Designing a minibinder against ribosomal protein bL25

A surface made largely of strands and loops poses a mixed chemical problem. Its nonpolar side chains need covering, but they lie among backbone groups and polar side chains that are costly to strip of water unless they gain new hydrogen bonds. Here a 70-residue helical minibinder faces such a surface on the large ribosomal subunit protein bL25 from the Bacteroidota/Chlorobiota group. All structures and binding effects below are computed, and only experiment could confirm them.

Target sequence: MSEIVLKVKRREVGKTAAKQLRKKGLIPGVFYTKDVKAIPIVTEFKPLKPIVHTTETKIVRLQIEGEDKEYRCILKDVQIDPIRDTISHFDLYGIHEGTRLTIEVPIVLKGQAIGVREGGTLQQSLSKVKVKCLPDKIPSHFEIDISNLKIGKAIHISDIQSEGIEFELSPETVIVACLAPRVSGR

Starting binder: ESLYDEFVDQQSEIYARQYKREFPDESFERIRAVTRRLIKRNYLYLMYRGNYYSFFKRIFRKLKRIFRRR

Predicted complex (target, then binder):
Amino acid sequence: MSEIVLKVKRREVGKTAAKQLRKKGLIPGVFYTKDVKAIPIVTEFKPLKPIVHTTETKIVRLQIEGEDKEYRCILKDVQIDPIRDTISHFDLYGIHEGTRLTIEVPIVLKGQAIGVREGGTLQQSLSKVKVKCLPDKIPSHFEIDISNLKIGKAIHISDIQSEGIEFELSPETVIVACLAPRVSGR
Amino acid sequence: ESLYDEFVDQQSEIYARQYKREFPDESFERIRAVTRRLIKRNYLYLMYRGNYYSFFKRIFRKLKRIFRRR
């Protein structure tokens, strides 16, 4: 598990204040834990990019300007502007060792499906999956080998090897399937 | 090579093969290159807003606009 330092500033709360920050190219966010009330924060996109633009789970070492304390946290939520495909808001959640947390873990497919080479259509339903685990069990990602995925077959949550990890979705939930070719594409 | 770059390259290859069937007059290389660019540009939507099915339907609609305007 890699860690990334993120330096942020405190910000004023409120809809108008957040809009003004976004106009300046800044991204408002919030930091909270079980023990710490929400701290409104703001940062630039460039330092935030490696935390959000990744297929790995990252631990954030949060440094708030003017404070000596550093917080270990995870990216809990991201709100996206659907028109610009840019970040409008982000949530950081503080890690407490020995306490389970819920986190979204990216799913990465590996290999080339036999079914796709034979004319089938790959349909991946999940890019990430919510899990509950202790902080020391947080996976960076789940790799799923699709090399043997044939037309008419699917890979489910139950097919992921996971020790000490509880999935929020049912075991029968489809991650990725290879569908039969469309009629027009014979 | 980063895991992100591997992801983008793999997804571009997989979906370009499927898209090629719908754009027989366009070269595979061009479809893959445009698909790769669209995936990178819309990555945050995929990871934080949509699911894969809706995402790649959105990419397909964008490809139809690009290639049908030719």
């Amino acid at each position: 598990m890699s860690e990334i330092v993120l330096k942020v500033k405190r910000r004023e709360v409120g809809k108008t204040a957040a809009k003004q920050l976004r106009k300046k190219g800044l991204i408002p966010g919030v930091f909270y834990t079980k023990d710490v009330k929400a701290i409104p924060i703001v940062t630039e996109f460039k330092p935030l990019k490696p935390i959000v633009h990744t297929t790995e789970t990252k631990i954030v070492r949060l440094q708030i300007e003017g404070e000596d304390k550093e917080y270990r946290c995870i990216l809990k939520d991201v709100q996206i502007d659907p028109i610009r495909d840019t970040i409008s808001h982000f949530d950081l959640y503080g890690i407490h060792e020995g306490t389970r947390l819920t986190i979204e873990v990216p799913i990465v497919l590996k290999g080339q499906a036999i079914g796709v080479r034979e004319g089938g259509t790959l349909q991946q339903s999940l890019s990430k999956v919510k899990v509950k685990c202790l902080p020391d069990k947080i996976p960076s990602h789940f790799e799923i080998d699709i090399s043997n995925l044939k037309i008419g077959k699917a890979i489910h949550i139950s097919d992921i090897q996971s020790e000490g990890i509880e999935f929020e979705l049912s075991p029968e939930t489809v991650i990725v399937a290879c569908l039969a070719p469309r009629v027009s594409g014979r | 090579e980063s895991l992100y770059d591997e992801f983008v390259d793999q997804q571009s290859e997989i979906y370009a093969r499927q898209y090629k069937r719908e754009f027989p007059d366009e070269s595979f290389e061009r479809i893959r290159a445009v698909t790769r660019r669209l995936i990178k540009r819309n990555y945050l939507y995929l990871m934080y807003r949509g699911n894969y099915y809706s995402f790649f339907k959105r990419i397909f609609r964008k490809l139809k606009r690009i290639f049908r305007r030719r």

In the starting model, binder helix 1 stretches from the target's H53–E56 loop to its L109 and L122. Helix 2 meets a nonpolar patch that includes target V52, I80 and I87, and helix 3 reaches target Q124 and S127. Each design is compared with its parent, the best design so far.

1. Y52S is predicted to be harmless, and the starting binder remains the parent. The helix 3 tyrosine lies against target Q124 and S127, whereas serine reaches only Q124. Since the ring can go without evident cost, it probably contributes little on this polar stretch.

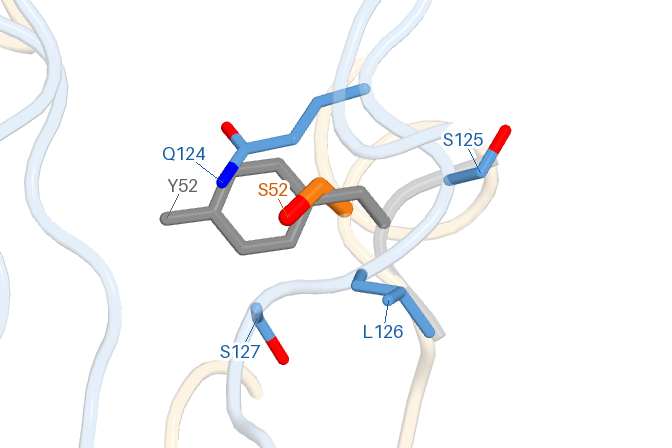
Y52S beside target Q124 to S127, with the old side chain gray, the new one orange and target residues blue. Here and below, any dashes link polar atoms that lie close in one sampled model; a bond that most other predictions lack is treated as absent in the text.

2. Q10D+Y15I+R21S is predicted to be harmful and is dropped. In the parent's helix 1, Q10 hydrogen-bonds to the backbone of target L109, R21 does so to target G119 and G120, and Y15 grazes target L122 and Q124. The variant cannot be placed reliably, so its contacts are unknown. Lost backbone bonds are a plausible cause, as aspartate lacks glutamine's donor group and serine lacks arginine's reach.

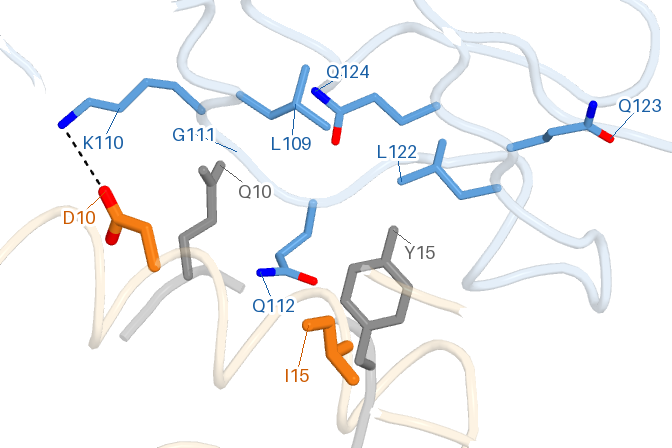
Q10D and Y15I with target L109 to Q112 and L122 to Q124.

3. For L3I+Y52R+K64L the predicted effect is helpful, making this the parent. In helix 1, I3 keeps leucine's contact with target E56 and adds T55 and H141. R52 only skims target Q124 and S127, where tyrosine rested, and position 64 has no lasting contact before or after. Binder Q11 gains a hydrogen bond to target Q124, while binder Q18 loses its hold on target T121 and L122. No single substitution can be credited.

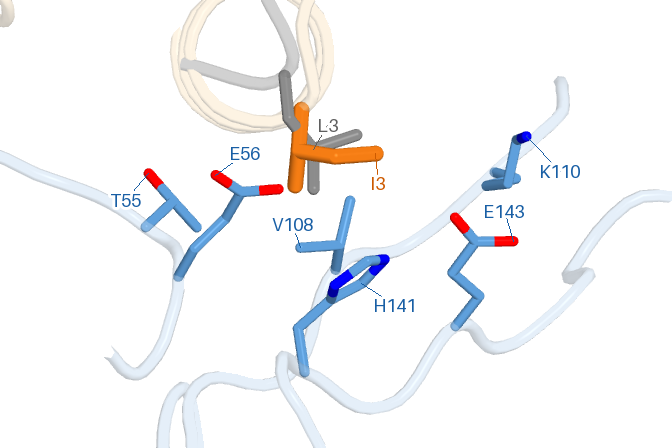
L3I among target T55, E56, V108 and H141.

4. Y45K is predicted to be helpful and is carried forward. This helix 2 residue keeps its backbone hydrogen bond to target D85, while its side chain moves from target P82 to D85. A positive charge may suit that acidic neighbor, although no salt bridge appears. The whole binder also shifts, bringing its I14 against target L109 and I146, so the benefit need not be local.

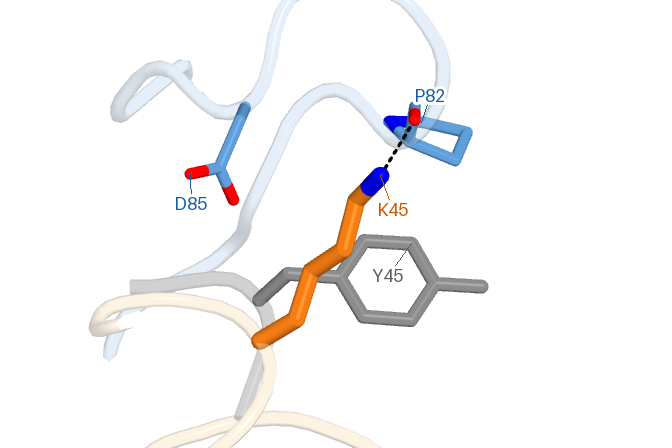
Y45K next to target P82 and D85.

5. R52F is predicted to be very harmful, so arginine stays. In this parent, R52 touches target Q124 and S127 and hydrogen-bonds to the backbone of target I107. Phenylalanine keeps the packing but cannot make the bond. Given that tyrosine and serine were interchangeable earlier, the position seems to reward a long, flexible hydrogen-bond donor more than bulk.

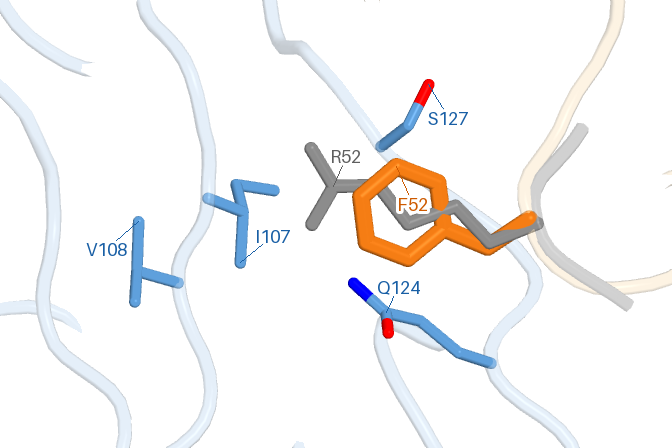
R52F with target I107, V108, Q124 and S127.

6. D25Q+K45W+F56Y comes out as very harmful in the prediction and is discarded. W45 touches target P82 and D85 and hydrogen-bonds to D85, in place of the bond from lysine's backbone. Binder positions 25 and 56 make no stable contact in either form, and binder M47 loses target T55. These modest changes do not explain so large a penalty.

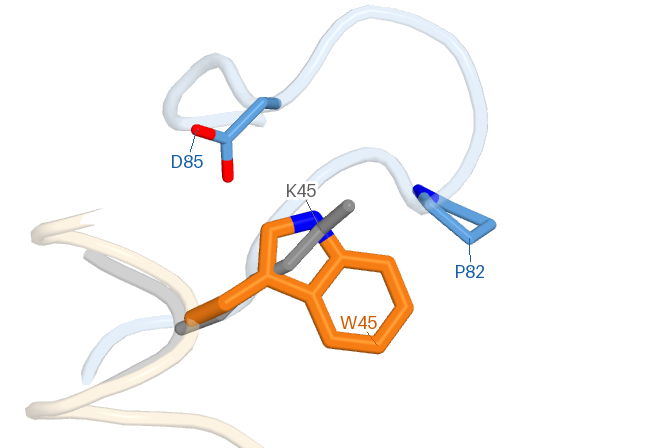
K45W beside target P82 and D85.

7. E1M+E6V+R49G, predicted to be helpful, becomes the parent. V6 meets target V108, a nonpolar pairing where glutamate had no steady partner. G49, in a loop, gives up arginine's contacts with target I80 and P82, and position 1 stays off the interface. The binder shifts again, setting its I3 against target H141 and its Q10 against target L109. The gain could come from the valine, the looser loop or the new seating.

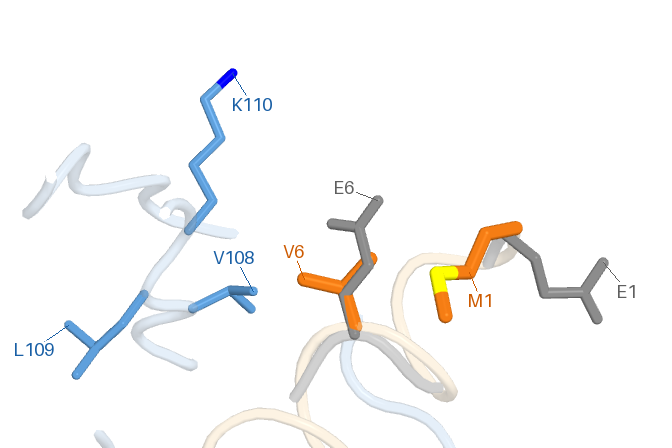
E6V and E1M with target V108, L109 and K110, the old binder overlaid on the new pose.

8. R21K+N42G+L44K is predicted to be very harmful and is not kept. In the parent, L44 nestles among target V52, H53, I80, D85 and I87, N42 brushes target D85, and R21 lies against the like-charged target R182. No dependable pose emerges for the variant. Burying lysine in a largely nonpolar patch is a likely cost, and glycine may weaken helix 2, but the effects cannot be separated.

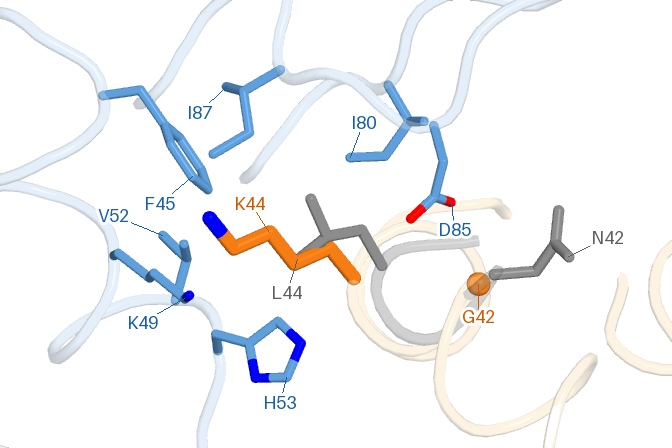
L44K and N42G overlaid on the parent's pose, near target V52, H53, I80, D85 and I87.

9. With K40D+K45W+F56Y the prediction is a helpful change, and all three pass into the parent. W45 trades lysine's hydrogen bonds to the backbone of target D81 and P82 for ring contact with I80 and P82, and it hydrogen-bonds to target D85. Position 40 still only grazes target H53, and position 56 remains out of contact. Binder Y4 and R52 gain hydrogen bonds to target H53 and S127, respectively. K45W+F56Y also appeared in design 6, so its value seems to depend on the parent or the accompanying substitution.

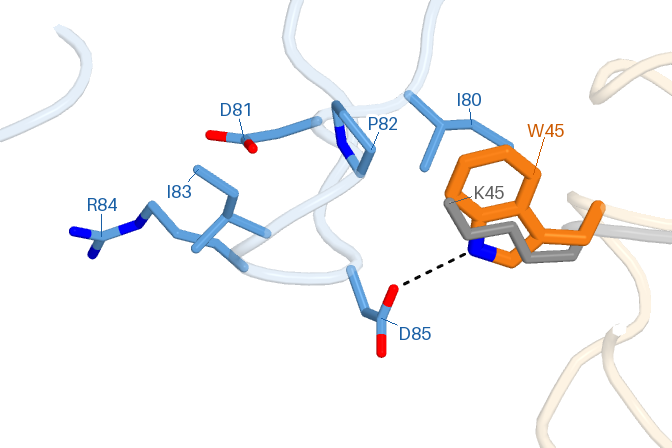
K45W along target I80 to D85.

10. V6R+W45Y+R52Q is predicted to be very harmful, and the parent stands. R6 forms a salt bridge with target E143, where valine had only glancing contacts around target V108. However, Y45 keeps target P82 while losing I80 and the bond to D85. Q52 still bonds to target S127 but gives up arginine's contacts along Q124 to L126. These losses may outweigh the new charge pair.

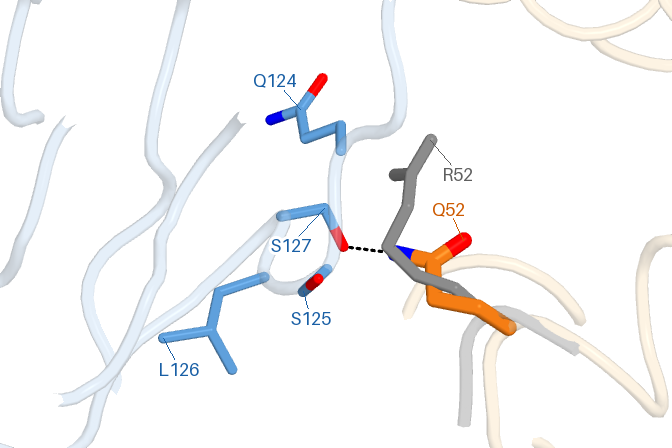
R52Q beside target Q124 to S127.

11. D5E+Q18M+D25Q is computed to be harmless but brings no gain, so it is not adopted. Binder positions 5 and 25 have no stable partner before or after, and M18 loses only glutamine's faint touch on target L122. The interface hardly changes.

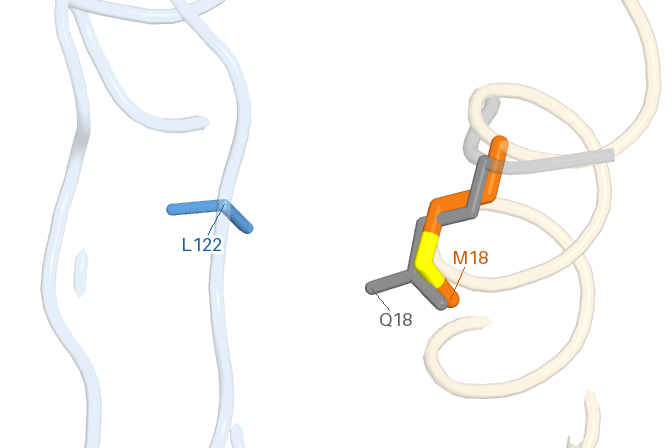
Q18M near target L122.

12. A very harmful effect is predicted for W45F+R52Q+K62N, which is dropped. F45 retains target P82 but loses I80 and has no ring donor for D85. Q52 bonds to the backbone of target Q124 yet no longer spans S125 to S127. Position 62 stays off the interface. As in design 10, positions 45 and 52 shrink together, so their shares of the loss are unknown.

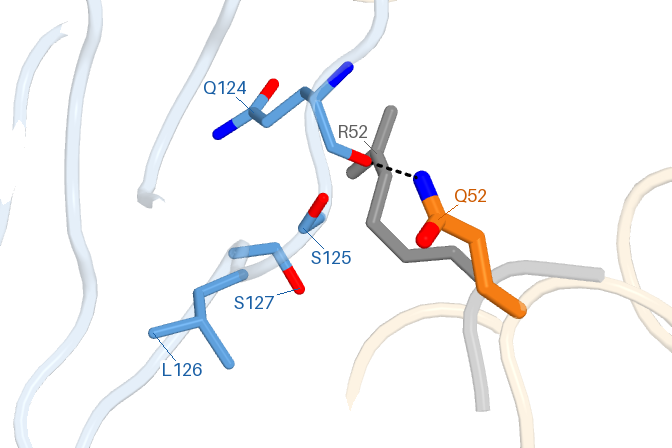
R52Q with target Q124, S125, L126 and S127.

13. D25Q alone is predicted to be harmless, leaving the parent unchanged. Neither residue in this binder loop holds a target contact. That makes D25Q a less likely cause of the penalty in design 6, although the parent there was different.

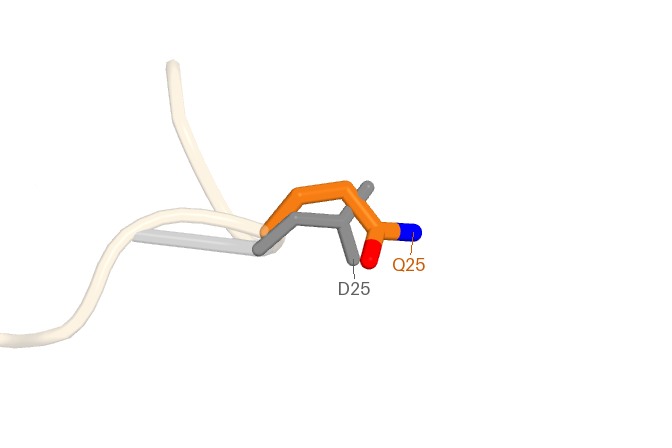
D25Q, with no target residue near enough to draw.

14. D5E is harmless by prediction, and the parent keeps its aspartate. The substitution lengthens a helix 1 side chain by one carbon and preserves its charge, and neither form engages the target.

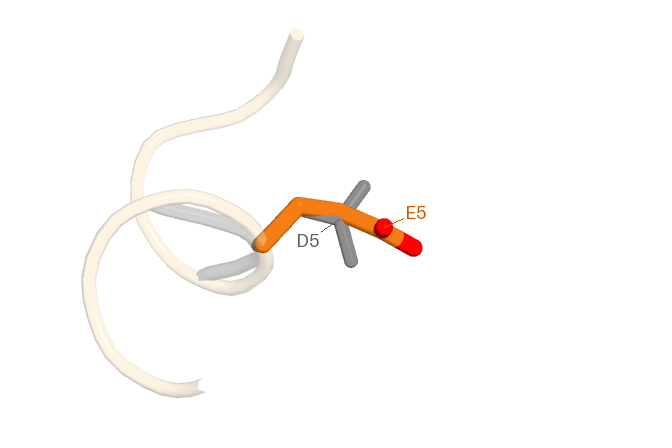
D5E, with no target residue within drawing range.

15. I3S+Y4S+Q18I is predicted to be very harmful and is set aside. S3 exchanges isoleucine's packing against target V108 and H141 for hydrogen bonds to T54 and T55. S4 still bonds to target H53 but loses the backbone bond to T55. I18 contacts target V116, T121 and L122, much more than glutamine did. The binder shifts, and its Q10 and Q11 lose their bonds to target G111 and Q124. The new contacts apparently cannot make up for the original seating of helix 1.

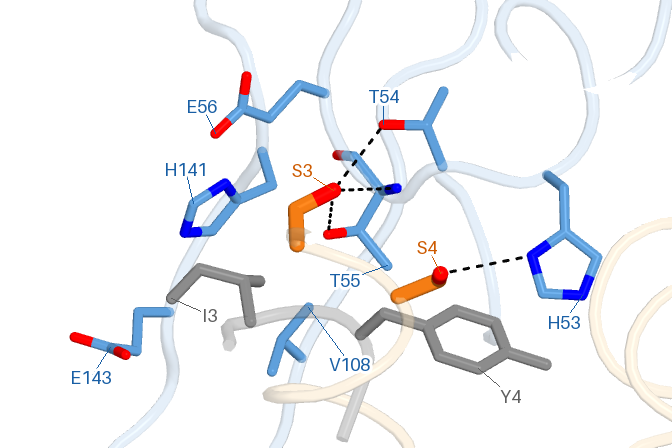
I3S and Y4S with target H53 to E56, V108 and H141.

16. For F7H+Q10N+R52Y the predicted effect is very harmful, so the parent is retained. H7 adds a hydrogen bond to target T55 but loses phenylalanine's contact with I107. The shorter N10 bonds to the backbone of target L109 instead of G111. Y52 touches target Q124 and S127 and bonds to Q124, but lacks arginine's bonds to S127 and the Q124 backbone. Each new residue makes a hydrogen bond, which suggests that reach and fit matter beyond simply finding a partner.

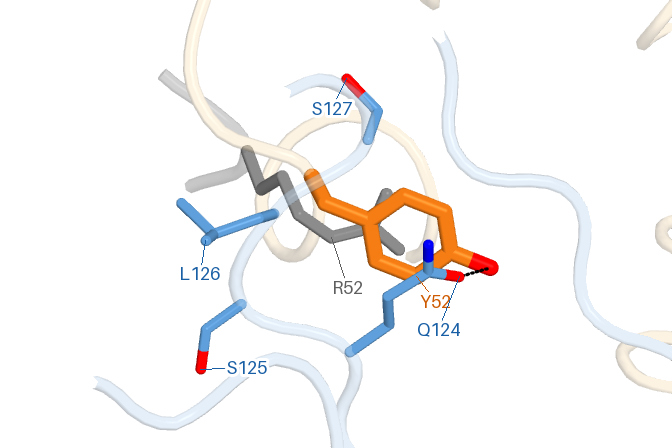
R52Y beside target Q124 to S127.

The best design overall is design 9, which carries E1M+L3I+E6V+K40D+Y45W+R49G+Y52R+F56Y+K64L relative to the start. It is predicted to be far better than the starting binder, and its interface is modelled with confidence.

Final binder: MSIYDVFVDQQSEIYARQYKREFPDESFERIRAVTRRLIDRNYLWLMYGGNRYSFYKRIFRKLLRIFRRR

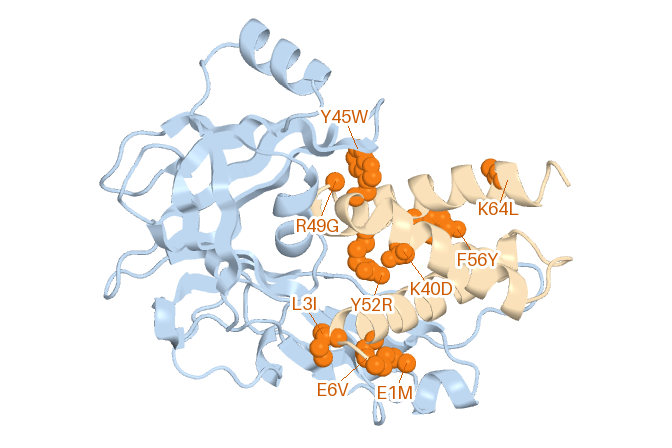
The final complex, with the target pale blue, the binder pale orange and side chains that differ from the start as orange spheres.

On helix 1, the predictions favor substantial nonpolar or aromatic side chains near the N terminus: I3 against target V108 and H141, Y4 against H53, and F7 against T55, I107 and V108. Farther along, binder Q10 and Q11 supply hydrogen bonds to the target's G111 backbone and Q124. On helix 2, they favor Y43 over the target's H53–T55 loop, with L44, M47 and Y48 covering nonpolar surface. Position 45 suits a residue that engages target D85: lysine improves on tyrosine, and in the final setting tryptophan bonds to D85 while covering I80 and P82. On helix 3, they favor arginine at 52, long enough to lie along target Q124 to S127 and bond at both ends.

The predictions argue against replacing that arginine with phenylalanine. Less directly, because the substitutions came in groups, they also disfavor glutamine or tyrosine in its place, charge at 44, smaller rings at 45, shorter side chains at 10, and smaller polar residues at 3, 4 and 7. Binder positions 5, 18 and 25 tolerate the mild changes D5E, Q18M and D25Q, with no predicted gain.